Editing a nanobody against Arabidopsis RIBF1

The target was chloroplastic FAD synthetase 1 (RIBF1) from Arabidopsis thaliana.

Target sequence: AEGLSPVAGGIVALGKFDALHIGHRELAIQAARIGTPYLLSFVGLAEVLGWKPRAPIVAKCDRKRVLSSWASYCGNIAPVEFEIEFASVRHLNPQQFVEKLSRELRVCGVVAGENYRFGYRASGDASELVRLCKDFGISAYIINSVMDKNQVSVNTEEEDSKSKERGQVSSTRVRHALAAGDVRYVTELLGRPHRVISRTRTQDLTSKRGRISLQTSSLLNLPPGNGVYKACSLIVGDKHPISCKVIVDTSNLYIETEEERFHNSDESQEFQLLGIEFG

Starting nanobody, numbered sequentially along the chain: ELQLVESGGGLVQAGGSLTVSCAASGFTFSDYAMGWSRQAPGKERELVAAITYGGSTYYADTVKGRFTISRDNAKNTLYLQMNSLKPEDTAMYYCAAKPSYWGYDLYDDFDYWGQGTQVTVSG

The predicted pose of the binder on its target:
Amino acid sequence: AEGLSPVAGGIVALGKFDALHIGHRELAIQAARIGTPYLLSFVGLAEVLGWKPRAPIVAKCDRKRVLSSWASYCGNIAPVEFEIEFASVRHLNPQQFVEKLSRELRVCGVVAGENYRFGYRASGDASELVRLCKDFGISAYIINSVMDKNQVSVNTEEEDSKSKERGQVSSTRVRHALAAGDVRYVTELLGRPHRVISRTRTQDLTSKRGRISLQTSSLLNLPPGNGVYKACSLIVGDKHPISCKVIVDTSNLYIETEEERFHNSDESQEFQLLGIEFG
Amino acid sequence: ELQLVESGGGLVQAGGSLTVSCAASGFTFSDYAMGWSRQAPGKERELVAAITYGGSTYYADTVKGRFTISRDNAKNTLYLQMNSLKPEDTAMYYCAAKPSYWGYDLYDDFDYWGQGTQVTVSG
């Protein structure tokens, strides 16, 4: 490309940003304290590696909304996600990757977690990132892992036995909490209610006795496990959220609300996006 | 198709040792970082140890100094040598894999899991 990269002069958070959980948010916060925050993501991994991708934790169409919500933590500047095709970097060694950051992408700095790995066969670690960035004139900041401490019982005297660490906040932990149906815990790990997006036929939005029925195959991201979720919100287009109860089973998701009409004013659309917030 | 099959679990006395192993097939082993997680009844799943293709390791503080993770890349096999076992090490132990690609946290986000092997420490 002949022009400046979209991340030129910015501070780039490095990692895998599948969940956009509070650990990922912390990287963005730290980047924003230094300069213009970006998240650097890789795309095309499944094609290159020949493996079946898993359902995403955050729907692709919903990622910008989540990042925009981080503006209040990031000095009123929402971080922007920049995607690199994995095929273009797959075989670079750590030095070649840092050279690309410096000379091609022209970033001013990077932030990464303490367990960060990069380069071909994960040959580089956080200390090598710092050393190489110094060699190439890029600032590098290593950020401590965010620990799952939200069970702190500040009003109880036995907090150390019940609140002894659950470990690091991680996408694996989010996935396990979702599978268990523990949407309150998911909210703690994500720092926001989990939102599931469905691409729904407009004709299926007609409530029958206060219930909308959706197939789980219409969901664009990972739902919580089978169960009944009483404190949910339904989001239809730009409209005010509608309180609802959601029942999840293996094949279907049922939305129950006192609102009997959910019609989009644009009835010519065959499909529309529905948001379902759990908790 | 990717398969991870654990073996070697069993009953062992406190203070004893045990090795669990994981046979991997259906994928290029060198493209994956490997790990062991455990889950006791009623507890959260805990990453115990992880190892890159090149041999760099991670250990949870609860097992550091007692457990050793290793991999035999020629045999597509992952090992966990567990020494000085304690009753609190009792758990189902799961083999895990994640692609060795760019921009990941070795601690985080394993994509594939085995069915597990039970380790029970008595005494």
């Amino acid at each position: 490309a002949e022009g400046l990269s979209p991340v030129a002069g910015g501070i780039v958070a490095l990692g895998k940003f599948d969940a956009l959980h509070i650990g990922h948010r912390e990287l963005a916060i730290q980047a924003a304290r230094i300069g213009t925050p970006y998240l650097l993501s890789f795309v095309g991994l499944a094609e290159v590696l020949g493996w079946k991708p898993r359902a995403p934790i955050v729907a692709k169409c919903d990622r910008k909304r989540v990042l925009s919500s981080w503006a209040s933590y990031c000095g009123n500047i929402a971080p922007v996600e920049f995607e690199i095709e994995f095929a273009s970097v797959r075989h670079l060694n750590p030095q070649q990757f840092v050279e690309k950051l410096s000379r091609e992408l022209r970033v001013c700095g990077v932030v990464a977690g303490e367990n960060y790995r990069f380069g071909y066969r994960a040959s580089g670690d956080a200390s090598e990132l710092v050393r190489l960035c110094k060699d190439f004139g890029i600032s590098a900041y290593i950020i401590n892992s965010v620990m799952d401490k939200n069970q702190v019982s500040v009003n109880t005297e036995e907090e150390d036995s019940k609140s002894k660490e659950r470990g690091q906040v991680s996408s694996t932990r989010v996935r396990h909490a979702l599978a268990a149906g523990d949407v309150r815990y998911v909210t703690e790990l994500l720092g926001r209610p989990h939102r599931v997006i469905s691409r729904t036929r407009t004709q299926d939005l007609t409530s029958k006795r206060g219930r909308i029925s959706l197939q789980t195959s219409s969901l664009l991201n990972l739902p919580p496990g089978n169960g009944v979720y009483k404190a949910c919100s339904l989001i239809v287009g730009d409209k005010h959220p509608i309180s609802c109860k959601v029942i999840v089973d293996t094949s279907n998701l049922y939305i129950e609300t006192e609102e009997e009409r959910f019609h989009n004013s644009d009835e010519s659309q065959e499909f529309q996006l529905l948001g379902i917030e759990f908790g | 198709e990717l398969q991870l099959v654990e073996s070697g679990g069993g009953l062992v006395q406190a203070g004893g040792s045990l090795t669990v192993s994981c046979a991997a097939s259906g994928f290029t082993f060198s493209d994956y970082a490997m790990g062991w997680s455990r889950q006791a009844p009623g507890k959260e799943r805990e990453l115990v140890a992880a190892i890159t293709y090149g041999g760099s390791t991670y250990y949870a503080d609860t097992v550091k100094g007692r457990f050793t993770i290793s991999r035999d890349n020629a045999k597509n096999t992952l090992y966990l040598q567990m020494n000085s076992l304690k009753p609190e090490d009792t758990a189902m132990y799961y083999c895990a894999a994640k692609p060795s690609y760019w921009g990941y946290d070795l601690y985080d986000d394993f994509d594939y899991w085995g069915q597990g092997t039970q380790v029970t420490v008595s005494g």

All structures and changes in binding described here were computed predictions, and none was measured.

Round 1 made the CDR3 edits P99Y/D109S, and the design was predicted to bind more weakly than the starting baseline. The binder's P99 had rested against target L49 and W51, and tyrosine reached L45 as well. Serine at 109 hydrogen-bonded to target D18, removing a close pairing of negative charges, but gave up the aspartate's salt bridge to K16 and backbone hydrogen bond to T172. Those losses may have outweighed the gains, though the edits were not tested separately.

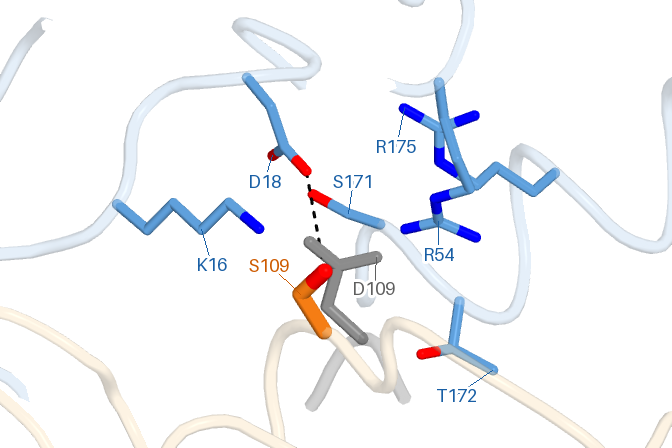
D109S is shown near target K16, D18 and T172, with the old side chain gray, the new one orange and target residues blue. Here and below, any dashes link polar atoms that lie close in one sampled model; the text counts only contacts that most of the models share.

Round 2 tried Y104F/Y107S, also in CDR3, giving a design expected to be a stronger binder. Phenylalanine at 104 kept the tyrosine's contacts with target R117 and A122, suggesting that the hydroxyl was dispensable. At 107, a ring lying against target Q168 gave way to a serine that hydrogen-bonded to both N115 and Q168. A small polar side chain plausibly suited those amides better. Both edits entered the baseline.

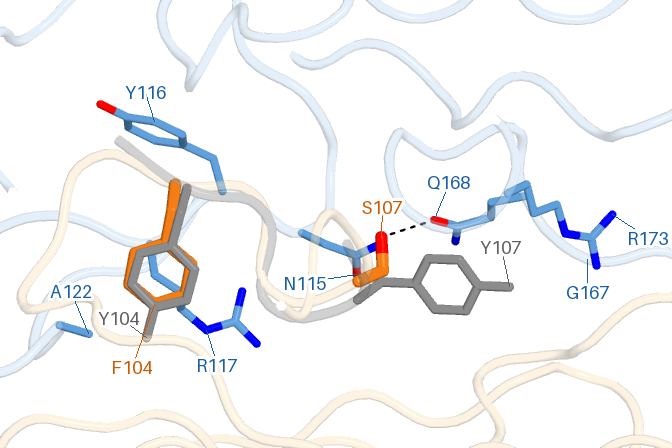
Y104F/Y107S is shown with target N115, R117, A122 and Q168.

Round 3 paired Y53S in CDR2 with D108E in CDR3, and predicted binding was slightly worse. The new serine stayed against target R121 and hydrogen-bonded to its backbone. Glutamate at 108 still touched target S170 but lacked the aspartate's hydrogen bonds to H21 and the S171 backbone, perhaps because of its extra length. The binder's D109 also lost its salt bridge to target K16. The baseline was unchanged.

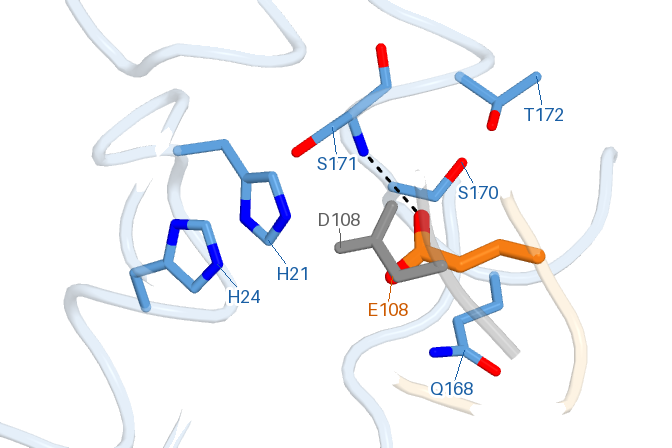
D108E is shown beside target H21, S170 and S171.

Round 4 combined D31Y in CDR1 with A50T/Y53S in CDR2, and the result was expected to be a far weaker binder. In the baseline, the binder's D31 and A50 had no stable contact with the target, while Y53 lay against target R121. The edited nanobody could not be placed reliably on the target, so no contacts were available to explain the drop or assign it to one edit. None was kept.

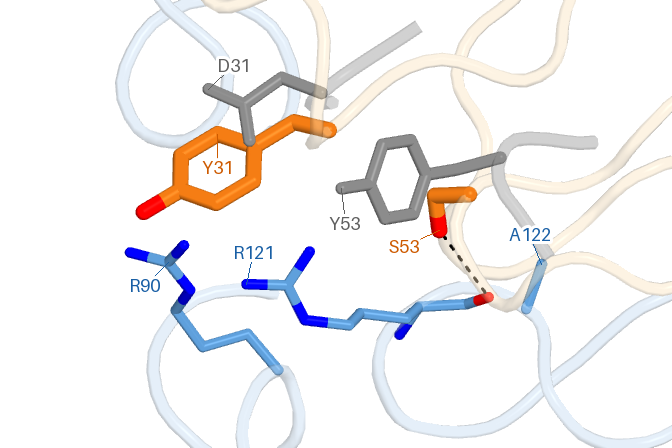
The sites of Y53S and D31Y are shown with target R90, R121 and A122.

Round 5 introduced S100D/F104Y in CDR3 and was predicted to weaken binding. Position 100, previously without a consistent partner, now touched target R121, although the opposite charges formed no salt bridge. The restored tyrosine at 104 made the same contacts as phenylalanine. Elsewhere, the binder's T57 lost its backbone hydrogen bond to target R117, and its D109 lost the salt bridge to target K16, so the cost may have been indirect. Both edits were dropped.

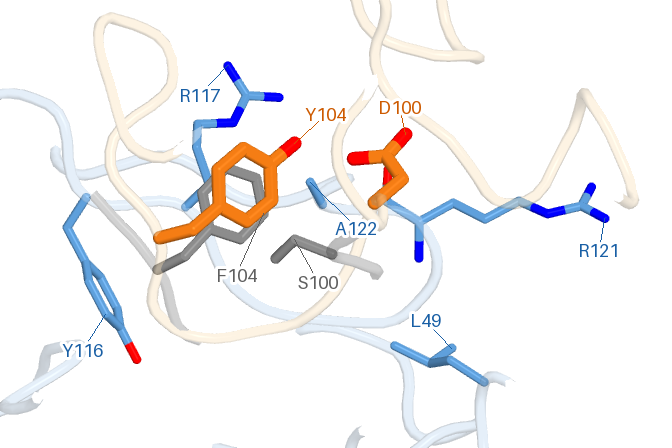
S100D/F104Y is shown with target R117, R121 and A122.

Round 6 tested Y53S/D111E, and this design was predicted to bind more tightly. In CDR3, glutamate at 111 preserved the salt bridge to target R54. Serine at 53 exchanged the ring's contact with target R121 for a hydrogen bond to its backbone, while the neighboring binder residues T52 and G54 gained hydrogen bonds to the backbones of target A122 and R121, respectively. The smaller side chain may have let CDR2 settle closer. However, Y53S had also appeared in rounds 3 and 4, so it did not guarantee an improvement. The pair joined the baseline.

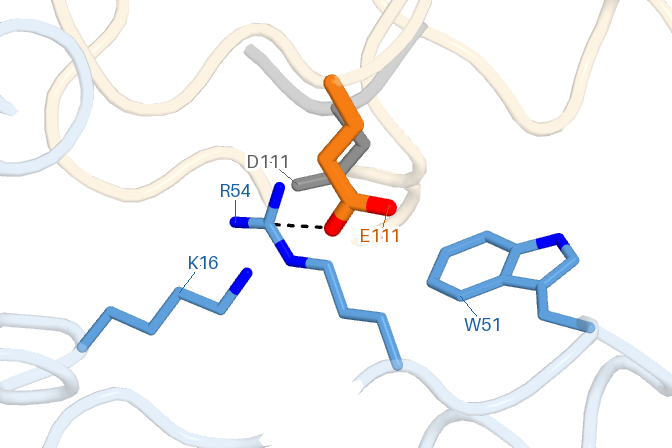
D111E is shown near target K16, W51 and R54.

Round 7 made S100T/E111D, yielding a design expected to bind worse. The binder's S100 had only grazed target W51 and A122, whereas threonine leaned on R121. Aspartate at 111 retained the salt bridge to target R54 with less packing. The binder's Y101 lost its backbone hydrogen bonds to target R121 and A122, possibly because the branched threonine next door disturbed the loop. The baseline stood.

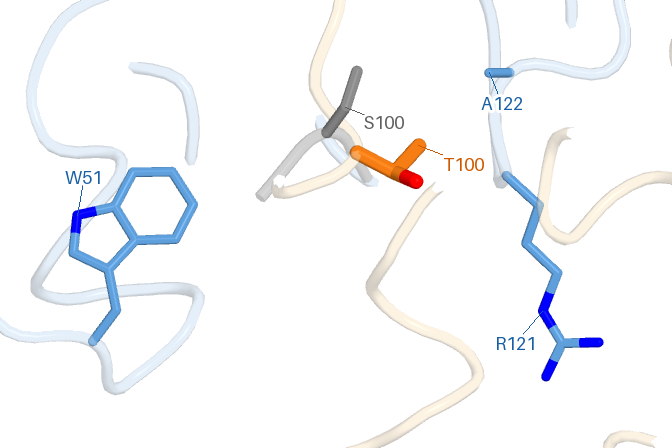
S100T is shown with target W51, R121 and A122.

Round 8 tried S100N alone, and predicted binding was about the same. Asparagine hydrogen-bonded to the backbone of target R121, but the binder's S53 lost its own bond to that backbone. Among other shifts, binder D31 gained a salt bridge to target R90, while binder Y101 lost contact with target F86 and Y120. Gains and losses apparently canceled, and serine stayed.

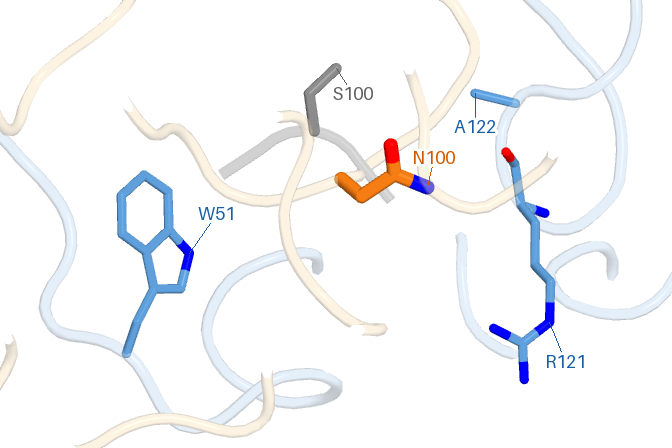
S100N is shown beside target W51, R121 and A122.

Round 9 brought together D31Y/E111D, and the design was expected to be a much stronger binder. The binder's D31 had scarcely reached target L49 and W51. Tyrosine packed against L49 and hydrogen-bonded to R90, while its backbone bonded to W51. An aromatic ring with a polar tip seemed well matched to this partly hydrophobic, partly charged patch. Aspartate at 111 kept the salt bridge to target R54 and added a hydrogen bond to T172, and the binder's W102 gained contact with target L92 and Y120. Each edit had fared poorly with other partners, so the credit belonged to the pair, which was carried forward.

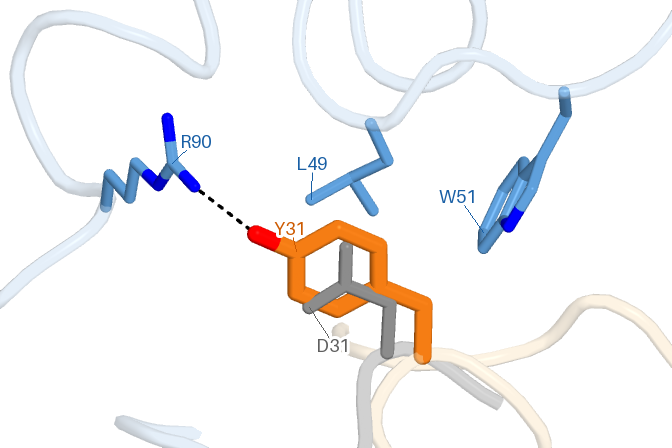
D31Y is shown with target L49, W51 and R90.

Round 10 applied Y31D/G54E, and the nanobody was predicted to bind far more weakly. Position 31 traded its contacts with target L49, W51 and R90 for a salt bridge to R121. In CDR2, glutamate at 54 touched target R121 but lost glycine's backbone hydrogen bond to it. The binder shifted on the target, and its Y32 and T52 lost contacts too. Removing the ring, crowding the glycine site, or both could have been responsible. Neither edit was retained.

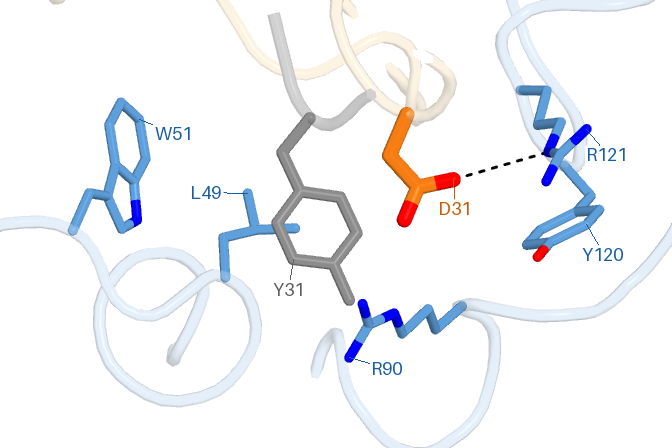
Y31D is shown among target L49, W51, R90 and R121.

Round 11 made the single edit F104M, and predicted binding was much worse. Methionine preserved the backbone hydrogen bond and packing with target R117 but no longer touched A122. The binder's nearby W102 also lost contact with target R90 and L92. A flat, rigid ring at 104 probably supported this stretch of CDR3 in a way that a flexible hydrophobic chain could not. Phenylalanine remained in the baseline.

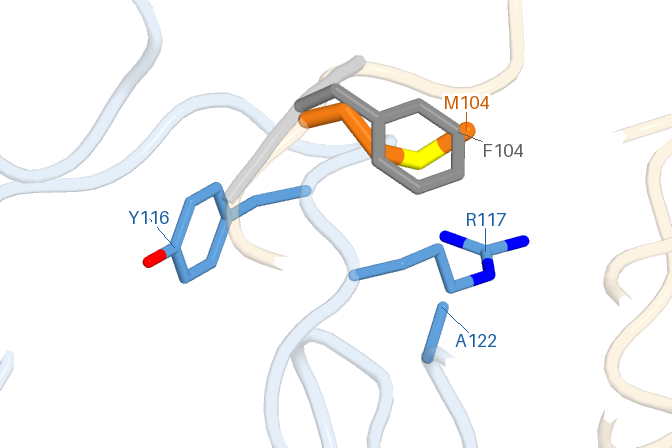
F104M is shown against target Y116, R117 and A122.

Round 12 tested S30D/S107T/D108E, and the design was expected to bind about as well as the baseline. Position 30 in CDR1, previously unengaged, formed a salt bridge to target R121. Threonine at 107 reproduced serine's hydrogen bonds to target N115 and Q168, consistent with their shared hydroxyl. Glutamate at 108 stayed against target S170 and switched its hydrogen bond from Q168 to H21. The edits were not adopted.

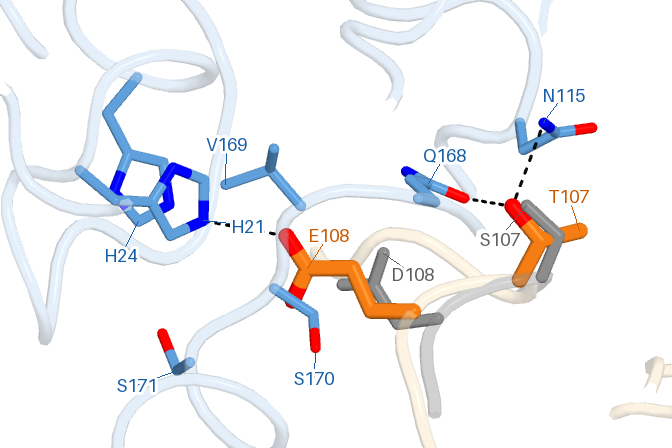
S107T/D108E is shown with target H21, N115, Q168 and S170.

Round 13 tried S30D/G35S/D108E, with essentially no change in predicted binding. The binder's D30 again paired with target R121, and position 35 in CDR1 made no lasting target contact as either glycine or serine. Glutamate at 108 touched target S170 but lost the hydrogen bond to Q168. The added salt bridge may have been worth little, as is common when charges must shed water to pair. The baseline was kept.

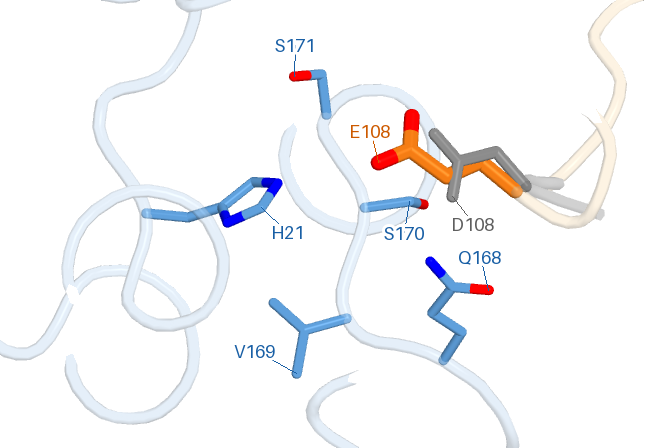
D108E is shown near target H21, Q168 and S170.

Round 14 made A33T in CDR1, producing a design predicted to bind worse. Neither alanine nor threonine consistently touched the target. Yet the binder's Y31 lost its contacts with target L49 and R90, and its Y32 came away from target W51. New contacts from framework residues E44 and R45 to the target helix bearing R173 and H176 evidently did not compensate. The larger side chain probably displaced CDR1, and alanine was retained.

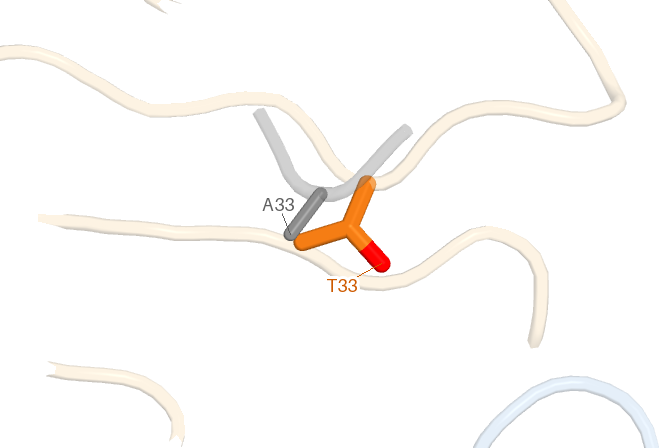
A33T is shown with no target residue close enough to be drawn.

The best design overall came from round 9. It differed from the start by D31Y/Y53S/Y104F/Y107S, had a confidently modelled interface, and was predicted to bind far more tightly than the starting nanobody.

Final sequence: ELQLVESGGGLVQAGGSLTVSCAASGFTFSYYAMGWSRQAPGKERELVAAITSGGSTYYADTVKGRFTISRDNAKNTLYLQMNSLKPEDTAMYYCAAKPSYWGFDLSDDFDYWGQGTQVTVSG

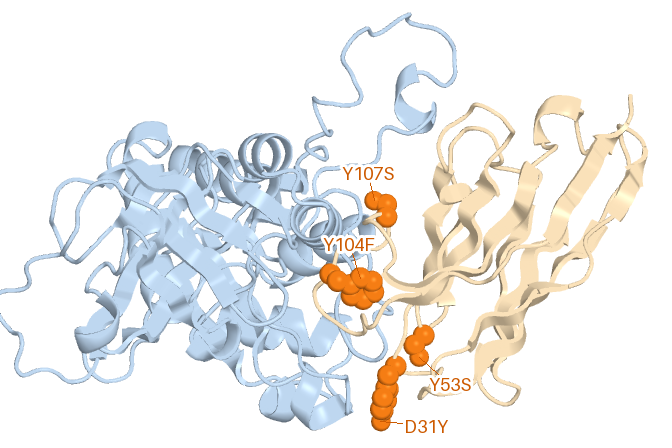
The whole final complex is shown with the target pale blue, the binder pale orange and the side chains that differ from the start as orange spheres.

Taken together, the predictions favored an aromatic core in the binder's CDR3. Its Y101 lay against target L49, W51, F86 and R121, and its W102 sat among hydrophobic target residues including F42, F86, V89, L92 and F97, although neither position was edited. Position 104 called for a ring against target R117 and A122, with methionine a poor substitute. In CDR1, the favored design extended the aromatic surface with tyrosine at 31 and kept a small alanine at 33.

Around that core, the predictions favored small residues that allowed close hydrogen bonding: serine at 53 and glycine at 54 beside target R121, and a small hydroxyl side chain at 107 for target N115 and Q168. Acids at 109 and 111 matched the target's positive charges, R173 and R54 respectively in the final complex. Replacing serine at 100, adding an acid at 30 or lengthening the one at 108 brought no predicted gain in the designs tried. The clearest things to avoid were losing the ring at 104 and adding bulk at 33, followed, on the evidence of paired edits only, by acids at 31 and 54 and loss of the charge at 109.